Scientist: The target is a DUF4279 domain-containing protein from Luteibacter, or possibly one domain of it: MTISVSLRIFSQDLTAADIVASLNLTPTRQWTKGEIRTAPSGRVLDGVWENTYVTFRLMDGQRIGLADALSSCVRQLDHLASVLDKLRQRGAKTELFVGWFLDKDGGDALPSDLLVALSNLGLDLSLDVYTADTHSKAHP

The starting nanobody, numbered sequentially rather than by an antibody scheme, is: QVQLQESGGGLVQAGGSLRLSCAASGSDDEDDAMGWYRQAPGKQREFVAISHMTITFEAGSVKGRFTISRDNAKNTVYLQMNSLEPEDTAVYYCNVKVGHDGYWGQGTQVTVSA

Computed backbone of the complex, before any changes:
């Protein structure tokens, strides 16, 4: 199985610059609510961003299980627990966004101490799961 | 607010190749998942391929024949389809996931004749 993980932060009240400065991490993508929307190419799009958004890449394409990937991310973010809490006190939503790529049907167990660690960081878990072998026509 | 423009479908003989393109406008993050699904007549829509960050991932039924690639500067995803078979005949849909929401293109027809 292959895993990708990003830290994502959403806000109605903060700027992307405030969030980035607070975390002192290098963002992959950011925008502030009310700015004119642009594509990554710089092309102007219709309307304005309706929320502030910042994303930070933590793990990209690791051949690892979900529990081990999340444990690694928790260790990476442990020193930022207070900063993340302050951002949430100001109304931010904080999450880990996970891409989970399975060569065949399967799963992973998330130990309870890992779940506690995620909760202590205040991180929601957003999962996108893809499987190569799922078929609609035949049942095992 | 995300608009998807698909192209590259058509009629091809078995063993032939096609390249599908999907340009996204309003996609917000190069880490957004972009990919392809297909639906043959009378069947459910099925996963074909996805690009997410540096990961490319293809369904087992097309692995080795189809290759997904992505040009982040153009916010465009491509599906190179080689060694096409009649069972690949379907409407191919582009999909982009932005945050927790998914967006679909209108579909492009691919028809593979024997």
């Amino acid at each position: 199985m292959t895993i990708s993980v990003s830290l994502r932060i959403f806000s109605q009240d903060l700027t992307a610059a405030d969030i980035v400065a607070s975390l002192n991490l290098t963002p992959t993508r950011q925008w502030t609510k009310g700015e004119i929307r642009t594509a990554p190419s710089g092309r102007v799009l219709d309307g304005v961003w309706e929320n502030t958004y910042v994303t930070f890449r933590l793990m990209d394409g690791q051949r690892i299980g979900l529990a081990d990937a999340l444990s690694s991310c928790v260790r990476q973010l442990d020193h930022l627990a207070s900063v993340l809490d302050k951002l949430r006190q100001r109304g931010a939503k904080t999450e880990l966004f996970v891409g989970w790529f399975l060569d065949k049907d399967g799963g992973d167990a998330l130990p309870s101490d890992l779940l506690v660690a995620l909760s202590n960081l205040g991180l929601d878990l957003s999962l996108d799961v893809y499987t190569a072998d799922t078929h609609s026509k035949a049942h095992p | 607010q995300v608009q998807l423009q698909e192209s590259g479908g058509g009629l091809v003989q078995a063993g032939g190749s096609l390249r599908l393109s999907c340009a996204a406008s309003g996609s917000d993050d190069e880490d957004d998942a972009m990919g392809w699904y297909r639906q043959a007549p009378g069947k459910q829509r099925e996963f074909v391929a996805i690009s997410h960050m540096t990961i490319t991932f293809e369904a087992g039924s097309v692995k080795g024949r189809f290759t997904i690639s992505r040009d982040n500067a153009k916010n465009t995803v491509y599906l190179q389809m080689n060694s096409l078979e009649p069972e690949d005949t379907a409407v191919y849909y582009c999909n982009v996931k932005v945050g927790h929401d998914g967006y679909w293109g209108q579909g492009t027809q691919v028809t593979v004749s024997a």

Colleague: All the structures and binding outcomes here are computed, not measured.

Scientist: The first mutant is Gly26Gln/Asp28Gly, in CDR1. Gly26 grazes the target's Arg37 and Leu45. Asp28 forms a salt bridge with Arg37, lies against Trp31 and Trp49, and hydrogen-bonds to Arg29 through its backbone. What is the impact on binding strength?

Colleague: Predicted strength is essentially unaffected, so the starting sequence remains the working design. Gln26 rests against the target's Arg37 and hydrogen-bonds to it, while Gly28 only brushes Pro40. The gain may offset the loss, or this stretch may contribute little.

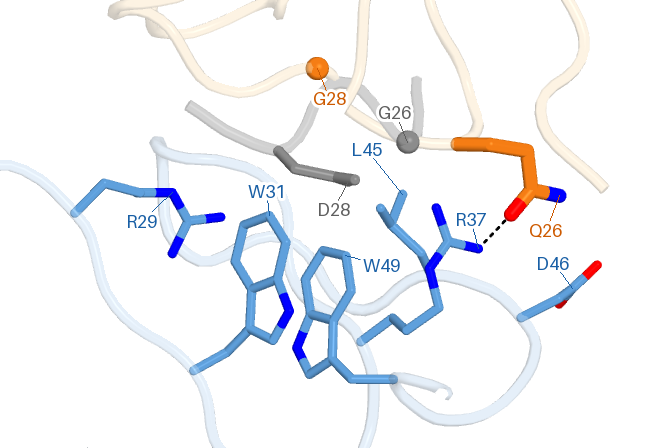
Gly26Gln/Asp28Gly near the target's Arg29, Trp31, Arg37 and Trp49, with old side chains gray, new ones orange and target residues blue. In every panel, a dashed line is a polar contact in that particular model; the text follows the consensus of the predictions, so the two can differ.

Scientist: Take Asp28Tyr/Phe57Tyr. Asp28 has those same contacts, and Phe57, in CDR2, sits against the target's Phe101, Leu102, Tyr130, Thr131 and Ala132. Is the pair likely to harm binding?

Colleague: Yes, it is predicted to be very harmful, and we drop it. No reliable bound structure emerges. One substitution removes a charge and the other adds a hydroxyl at a largely nonpolar patch, but this mutant cannot separate their effects.

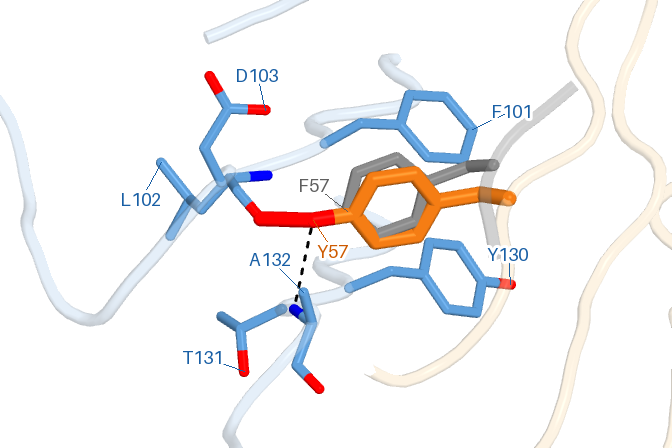
Phe57Tyr with the target's Phe101, Leu102, Asp103, Tyr130, Thr131 and Ala132.

Scientist: Now Ile55Val/Gly102Asp. Ile55, in CDR2, touches the target's Thr2, Gly61 and Phe101, while Gly102, in CDR3, has no lasting contact. True or false: the mutant binds less well than the working design?

Colleague: False; it is predicted to bind better, and becomes the working design. Val55 keeps only the Phe101 contact, and Asp102 stays clear of the target. The binder's His100 now presses against the target's Glu95, while its His52 loses a hydrogen bond to Ser4. These contacts don't readily explain the gain, and neither substitution can be credited alone.

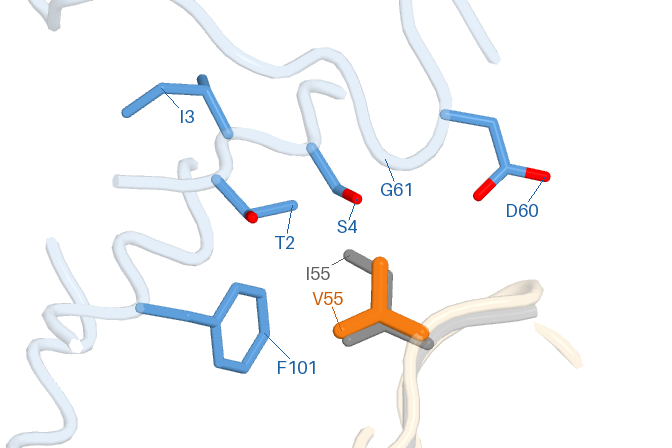
Ile55Val beside the target's Thr2, Gly61 and Phe101.

Scientist: What about Asp28Ile/Glu30Asp? In the working design, Asp28 only skims the target's Arg29, Thr38, Ala39 and Pro40, and Glu30 has a salt bridge to Arg57. Does the mutant gain or lose affinity?

Colleague: Neither, by prediction, so we keep the working design. Asp30 preserves the salt bridge despite being shorter, and Ile28 just reaches Pro40. The binder's Ser27 gains contacts with Arg29, Thr38 and Trp49, but its Asp29 loses a hydrogen bond to Tyr53 and its Asp32 a salt bridge to Arg8. CDR1 seems able to trade one set of contacts for another.

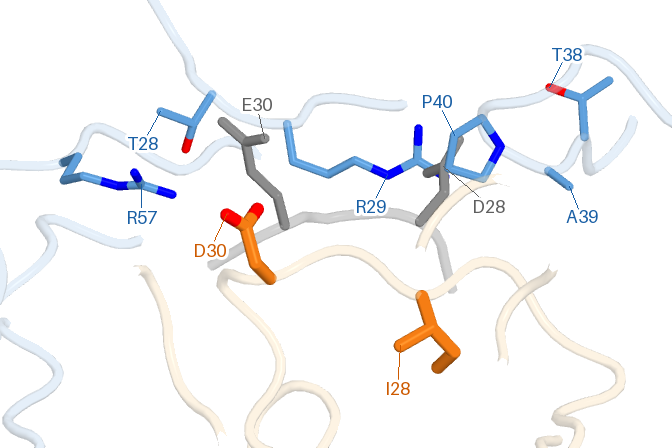
Asp28Ile/Glu30Asp with the target's Arg29, Thr38, Ala39, Pro40 and Arg57.

Scientist: Phe57 currently lies against the target's Phe101, Leu102, Asp103, Tyr130, Thr131 and Ala132. What happens to affinity with Phe57Tyr alone?

Colleague: Predicted affinity falls sharply, and Phe57 stays. Tyr57 retains most of those neighbours and even hydrogen-bonds to the backbone of Leu102 and Ala132. The binder's Arg45 and Trp104 also reach the target's C-terminus, while its Asp29 leaves Arg29. The contacts don't account for such a drop. Perhaps the site fits phenylalanine so closely that a hydroxyl costs more in crowding and lost water than its bonds repay. This substitution could be enough to explain the result for Asp28Tyr/Phe57Tyr.

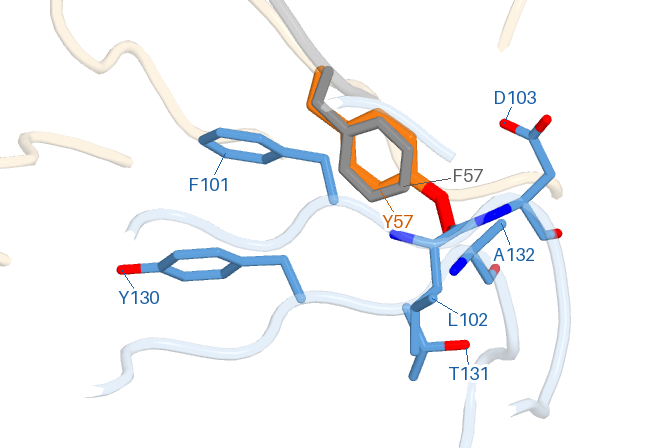
Phe57Tyr among the target's Phe101, Leu102, Asp103, Tyr130, Thr131 and Ala132.

Scientist: Consider Asp32Pro/Ile50Tyr. Asp32, in CDR1, pairs with the target's Arg8, and Ile50, in CDR2, rests on Phe101 and Tyr130. How does binding strength respond?

Colleague: Predicted strength decreases greatly, with no dependable pose, so neither is kept. Proline removes the charge and constrains the backbone, while tyrosine may be too bulky beside the target's two rings. Either or both could be responsible.

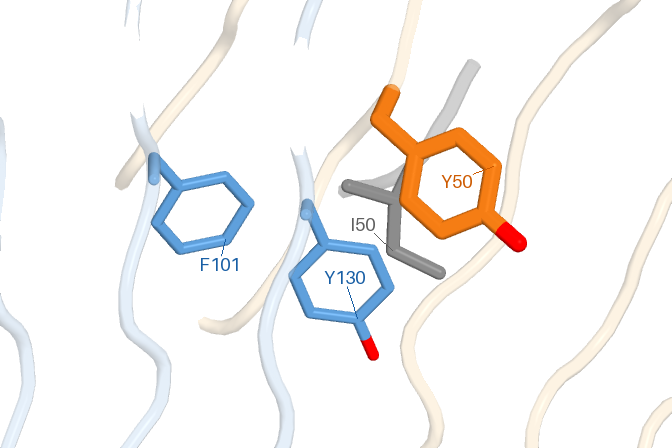
Ile50Tyr next to the target's Phe101 and Tyr130.

Scientist: Gly26 has only glancing contact with the target's Arg37 and Leu45. Is Gly26Lys likely to be harmful?

Colleague: No, it is predicted to be neutral, and the working design stands. Lys26 merely grazes Arg37. The binder's Val55 picks up the target's Thr2, and its His100 packs less against Glu95. Position 26 probably lies far enough toward the edge for lysine to avoid the arginine's like charge.

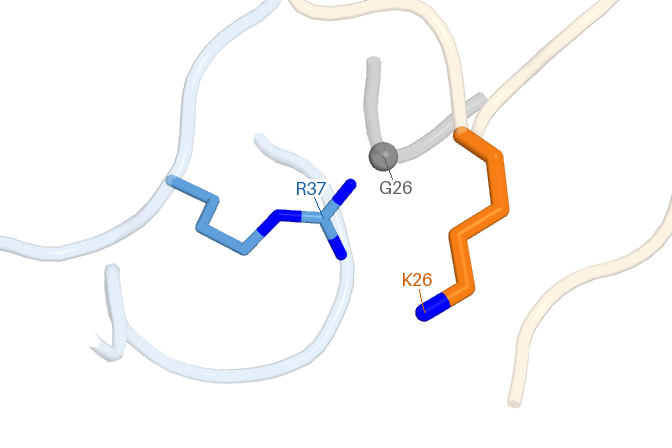
Gly26Lys near the target's Arg37, with the old binder overlaid on the new pose.

Scientist: Next is Thr54Ile/Phe57Trp, both in CDR2. Thr54 sits against the target's Asp60, hydrogen-bonding through backbone and side chain, and Phe57 occupies the patch around Phe101 and Tyr130. True or false: this mutant binds less well?

Colleague: True, it is predicted to bind far less well, and we leave it. The model finds no convincing placement. Isoleucine lacks the hydroxyl that suits Asp60, and tryptophan may overfill the site at 57, though their shares of the loss are unknown.

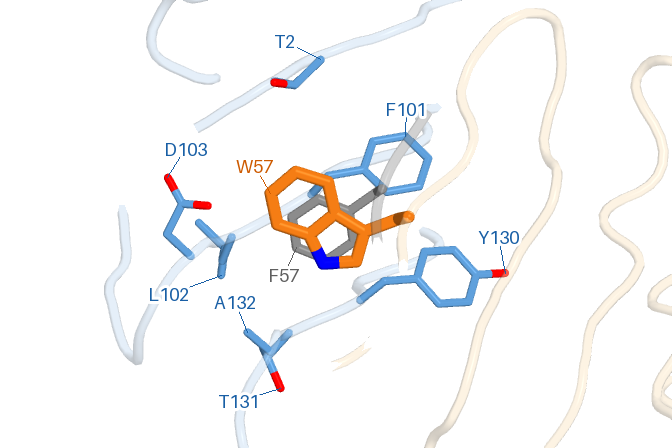
Phe57Trp with the target's Phe101, Leu102, Tyr130, Thr131 and Ala132.

Scientist: In Asp31Gly/Ala59Ser, the CDR1 aspartate has a hydrogen bond to the target's Thr28 and a salt bridge to Arg57, while the CDR2 alanine lightly touches Ala132. Is affinity gained or lost?

Colleague: It is predicted to stay about level, so nothing is carried forward. Gly31 makes no stable contact, and Ser59 still only brushes Ala132. The pose shifts: the binder's Asp32 hydrogen-bonds to the target's Tyr53, His52 meets Gly99, and Val98 meets Trp31, while Asp29 lets go of Arg29 and Tyr53. Asp31's bonds thus appear replaceable.

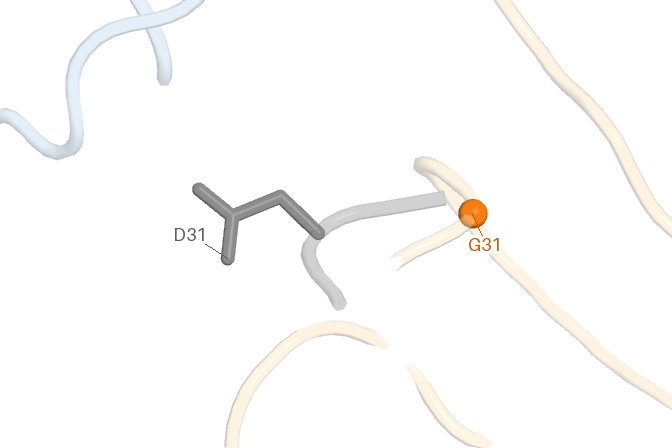
Asp31Gly, with the old binder overlaid on the new pose and no target residue near enough to draw.

Scientist: What happens to affinity with Gly26Ala/Phe57Val? Gly26 is still at the fringe by the target's Arg37 and Leu45, and Phe57 spans the patch from Phe101 to Ala132.

Colleague: Computed affinity drops steeply, and the working design is retained. Ala26 gains a backbone hydrogen bond to Arg37, but Val57 reaches only Phe101 and Ala132, losing Leu102, Asp103, Tyr130 and Thr131. Since position 26 tolerates other residues, an underfilled site at 57 is the likelier cause, although this pair doesn't isolate it.

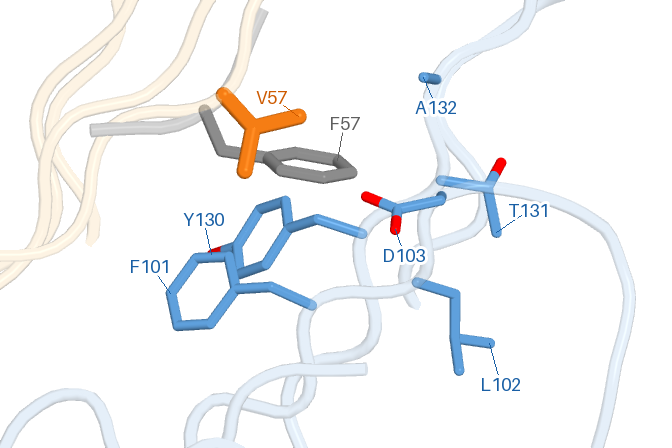
Phe57Val amid the target's Phe101, Leu102, Asp103, Tyr130, Thr131 and Ala132.

Scientist: Then Ala59Phe/His100Lys. Ala59 hardly meets the target's Ala132, while His100, in CDR3, lies against Glu95 and hydrogen-bonds to it. What is the effect on binding strength?

Colleague: Predicted strength decreases, so both are discarded. Phe59 spreads across the target's Ala132, Asp133 and Thr134, and Lys100 touches Phe10 and forms a salt bridge with Glu95. The binder's Asp29 loses its bond to Tyr53. The new contacts look favorable and don't explain the decline, which cannot be assigned to either substitution.

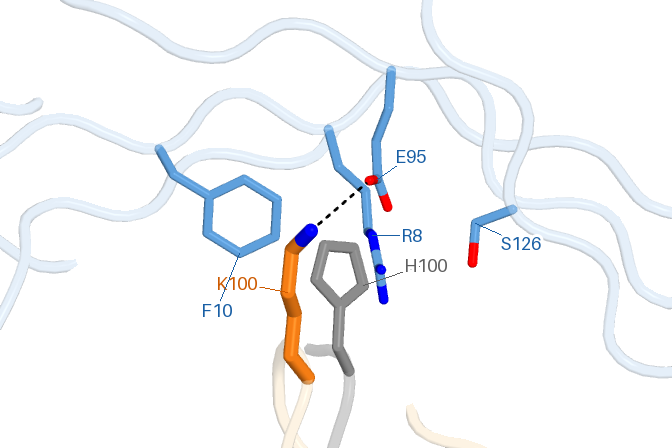
His100Lys with the target's Arg8, Phe10, Glu95 and Ser126.

Scientist: Is Phe57Asp likely to be harmful? It replaces the ring lying against the target's Phe101, Leu102, Asp103, Tyr130, Thr131 and Ala132.

Colleague: Yes, severely so in the prediction, which yields no trustworthy complex. We keep Phe57. Aspartate would put a small, charged group on a mostly nonpolar surface, near the target's own Asp103. Together with the tyrosine, tryptophan and valine mutants, this suggests the site selects for both size and nonpolar character.

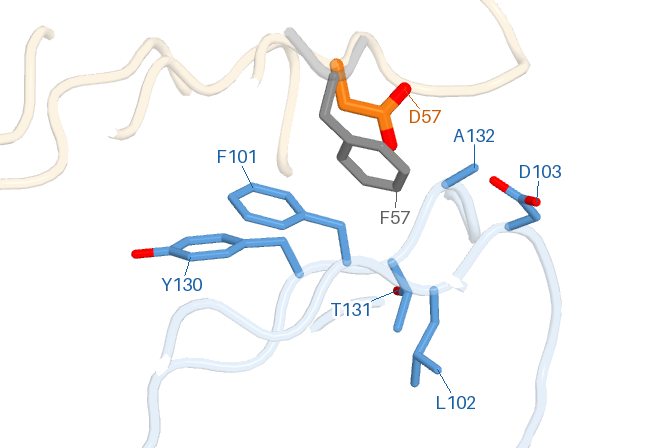
Phe57Asp with the target's Phe101, Leu102, Asp103 and Tyr130.

Scientist: Take Asp31Phe/His52Leu. Asp31 bonds to the target's Thr28 and Arg57, and His52, in CDR2, rests against Phe97 and Phe101. True or false: binding gets weaker?

Colleague: False; it is predicted to get stronger, making this the working design. Leu52 contacts the same two phenylalanines, and Phe31 only skims Arg29. The binder's Asp32 takes over from Asp29 in bonding to the target's Tyr53, Val98 settles on Trp31, and His100 hydrogen-bonds to Arg8. Leucine plausibly suits the aromatic surface better than polar histidine, but the gain belongs to the pair.

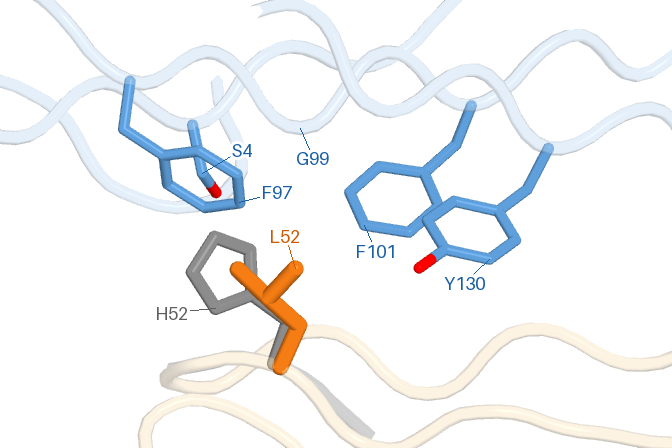
His52Leu beside the target's Phe97, Gly99 and Phe101.

Scientist: Asp28 now lies against the target's Pro40. Does Asp28Phe gain or lose affinity?

Colleague: It gains predicted affinity, and joins the working design. Phe28 itself has no persistent target contact. Instead, the binder's Gln1 hydrogen-bonds to the backbone of the target's Val48, and both Gln1 and Val2 lie against Trp49. The binder's Asp29 loosens from Arg29, and its His100 loses the Arg8 bond. The benefit is probably indirect, perhaps a rearrangement of CDR1 that lets the N-terminus settle. Glycine and isoleucine at 28, in other backgrounds and paired with other substitutions, show no such gain, so simply removing the charge may not suffice.

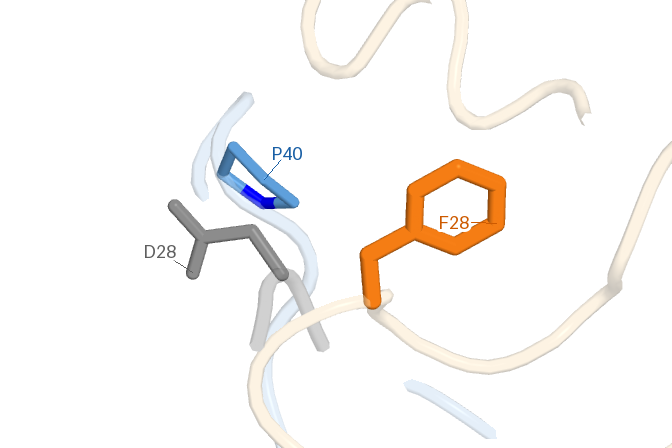
Asp28Phe near the target's Pro40.

Scientist: Both Asp29 and Phe31 in CDR1 just graze the target's Arg29. What happens to affinity with Asp29Leu/Phe31Tyr?

Colleague: Predicted affinity falls, and neither is adopted. Leu29 has no regular contact, and Tyr31 still only grazes Arg29. The binder's Glu30 gains a backbone hydrogen bond to that arginine, but its Gln1 loses Arg37, Val48 and Trp49. One or both substitutions may disturb the loop shape that positions the N-terminus.

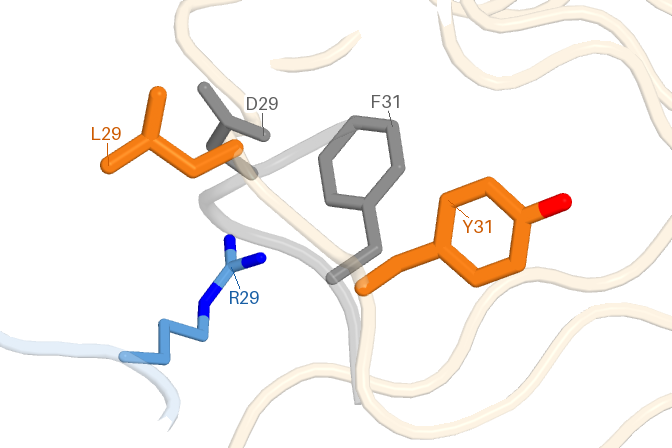
Asp29Leu/Phe31Tyr beside the target's Arg29.

Scientist: Which design is best overall?

Colleague: The one carrying Asp28Phe/Asp31Phe/His52Leu/Ile55Val/Gly102Asp. It has a confidently modelled interface and is predicted to bind far better than the start. Its sequence is: QVQLQESGGGLVQAGGSLRLSCAASGSFDEFDAMGWYRQAPGKQREFVAISLMTVTFEAGSVKGRFTISRDNAKNTVYLQMNSLEPEDTAVYYCNVKVGHDDYWGQGTQVTVSA

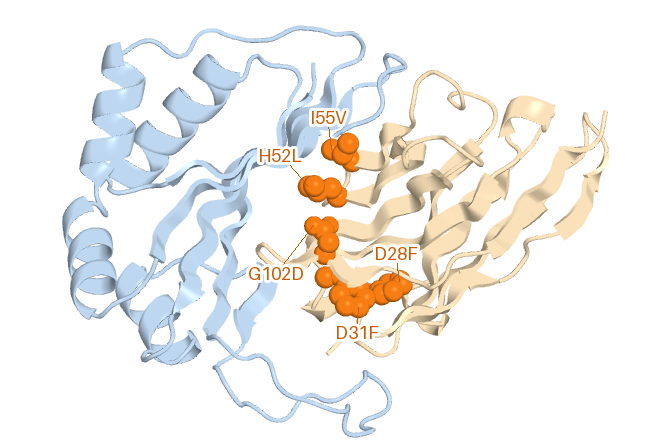
The final complex, with the target pale blue, the binder pale orange and the side chains that differ from the start as orange spheres.

Scientist: So what does this target want from a binder?

Colleague: Above all, the predictions favor phenylalanine at binder position 57, against the target's Phe101, Leu102, Tyr130, Thr131 and Ala132. Around it, they favor nonpolar side chains, with Phe47, Ile50, Leu52 and Val55 covering the target's Phe97, Phe101 and Tyr130. The binder's Met53 lies across Ser4, Arg57 and Asp60, and its Gly60 bonds backbone to backbone with Ala132.

The best model also keeps polar partners: the binder's Thr54 for the target's Asp60, His100 for Glu95, Lys63 for Asp103, and Asp32 for Arg8, Arg29 and Tyr53, although none is tested alone. The binder's Glu30 now pairs with Arg37 and, along with Gln1, Val2, Val98 and Tyr103, surrounds the target's Trp49. Binder positions 26, 28 and 31 are more permissive, and phenylalanine at 28 seems to help indirectly.

The predictions argue against making position 57 larger, smaller or more polar, and against the pairs Asp32Pro/Ile50Tyr, Thr54Ile/Phe57Trp, Ala59Phe/His100Lys and Asp29Leu/Phe31Tyr. An extra hydrogen bond or salt bridge is no guarantee of better predicted binding here.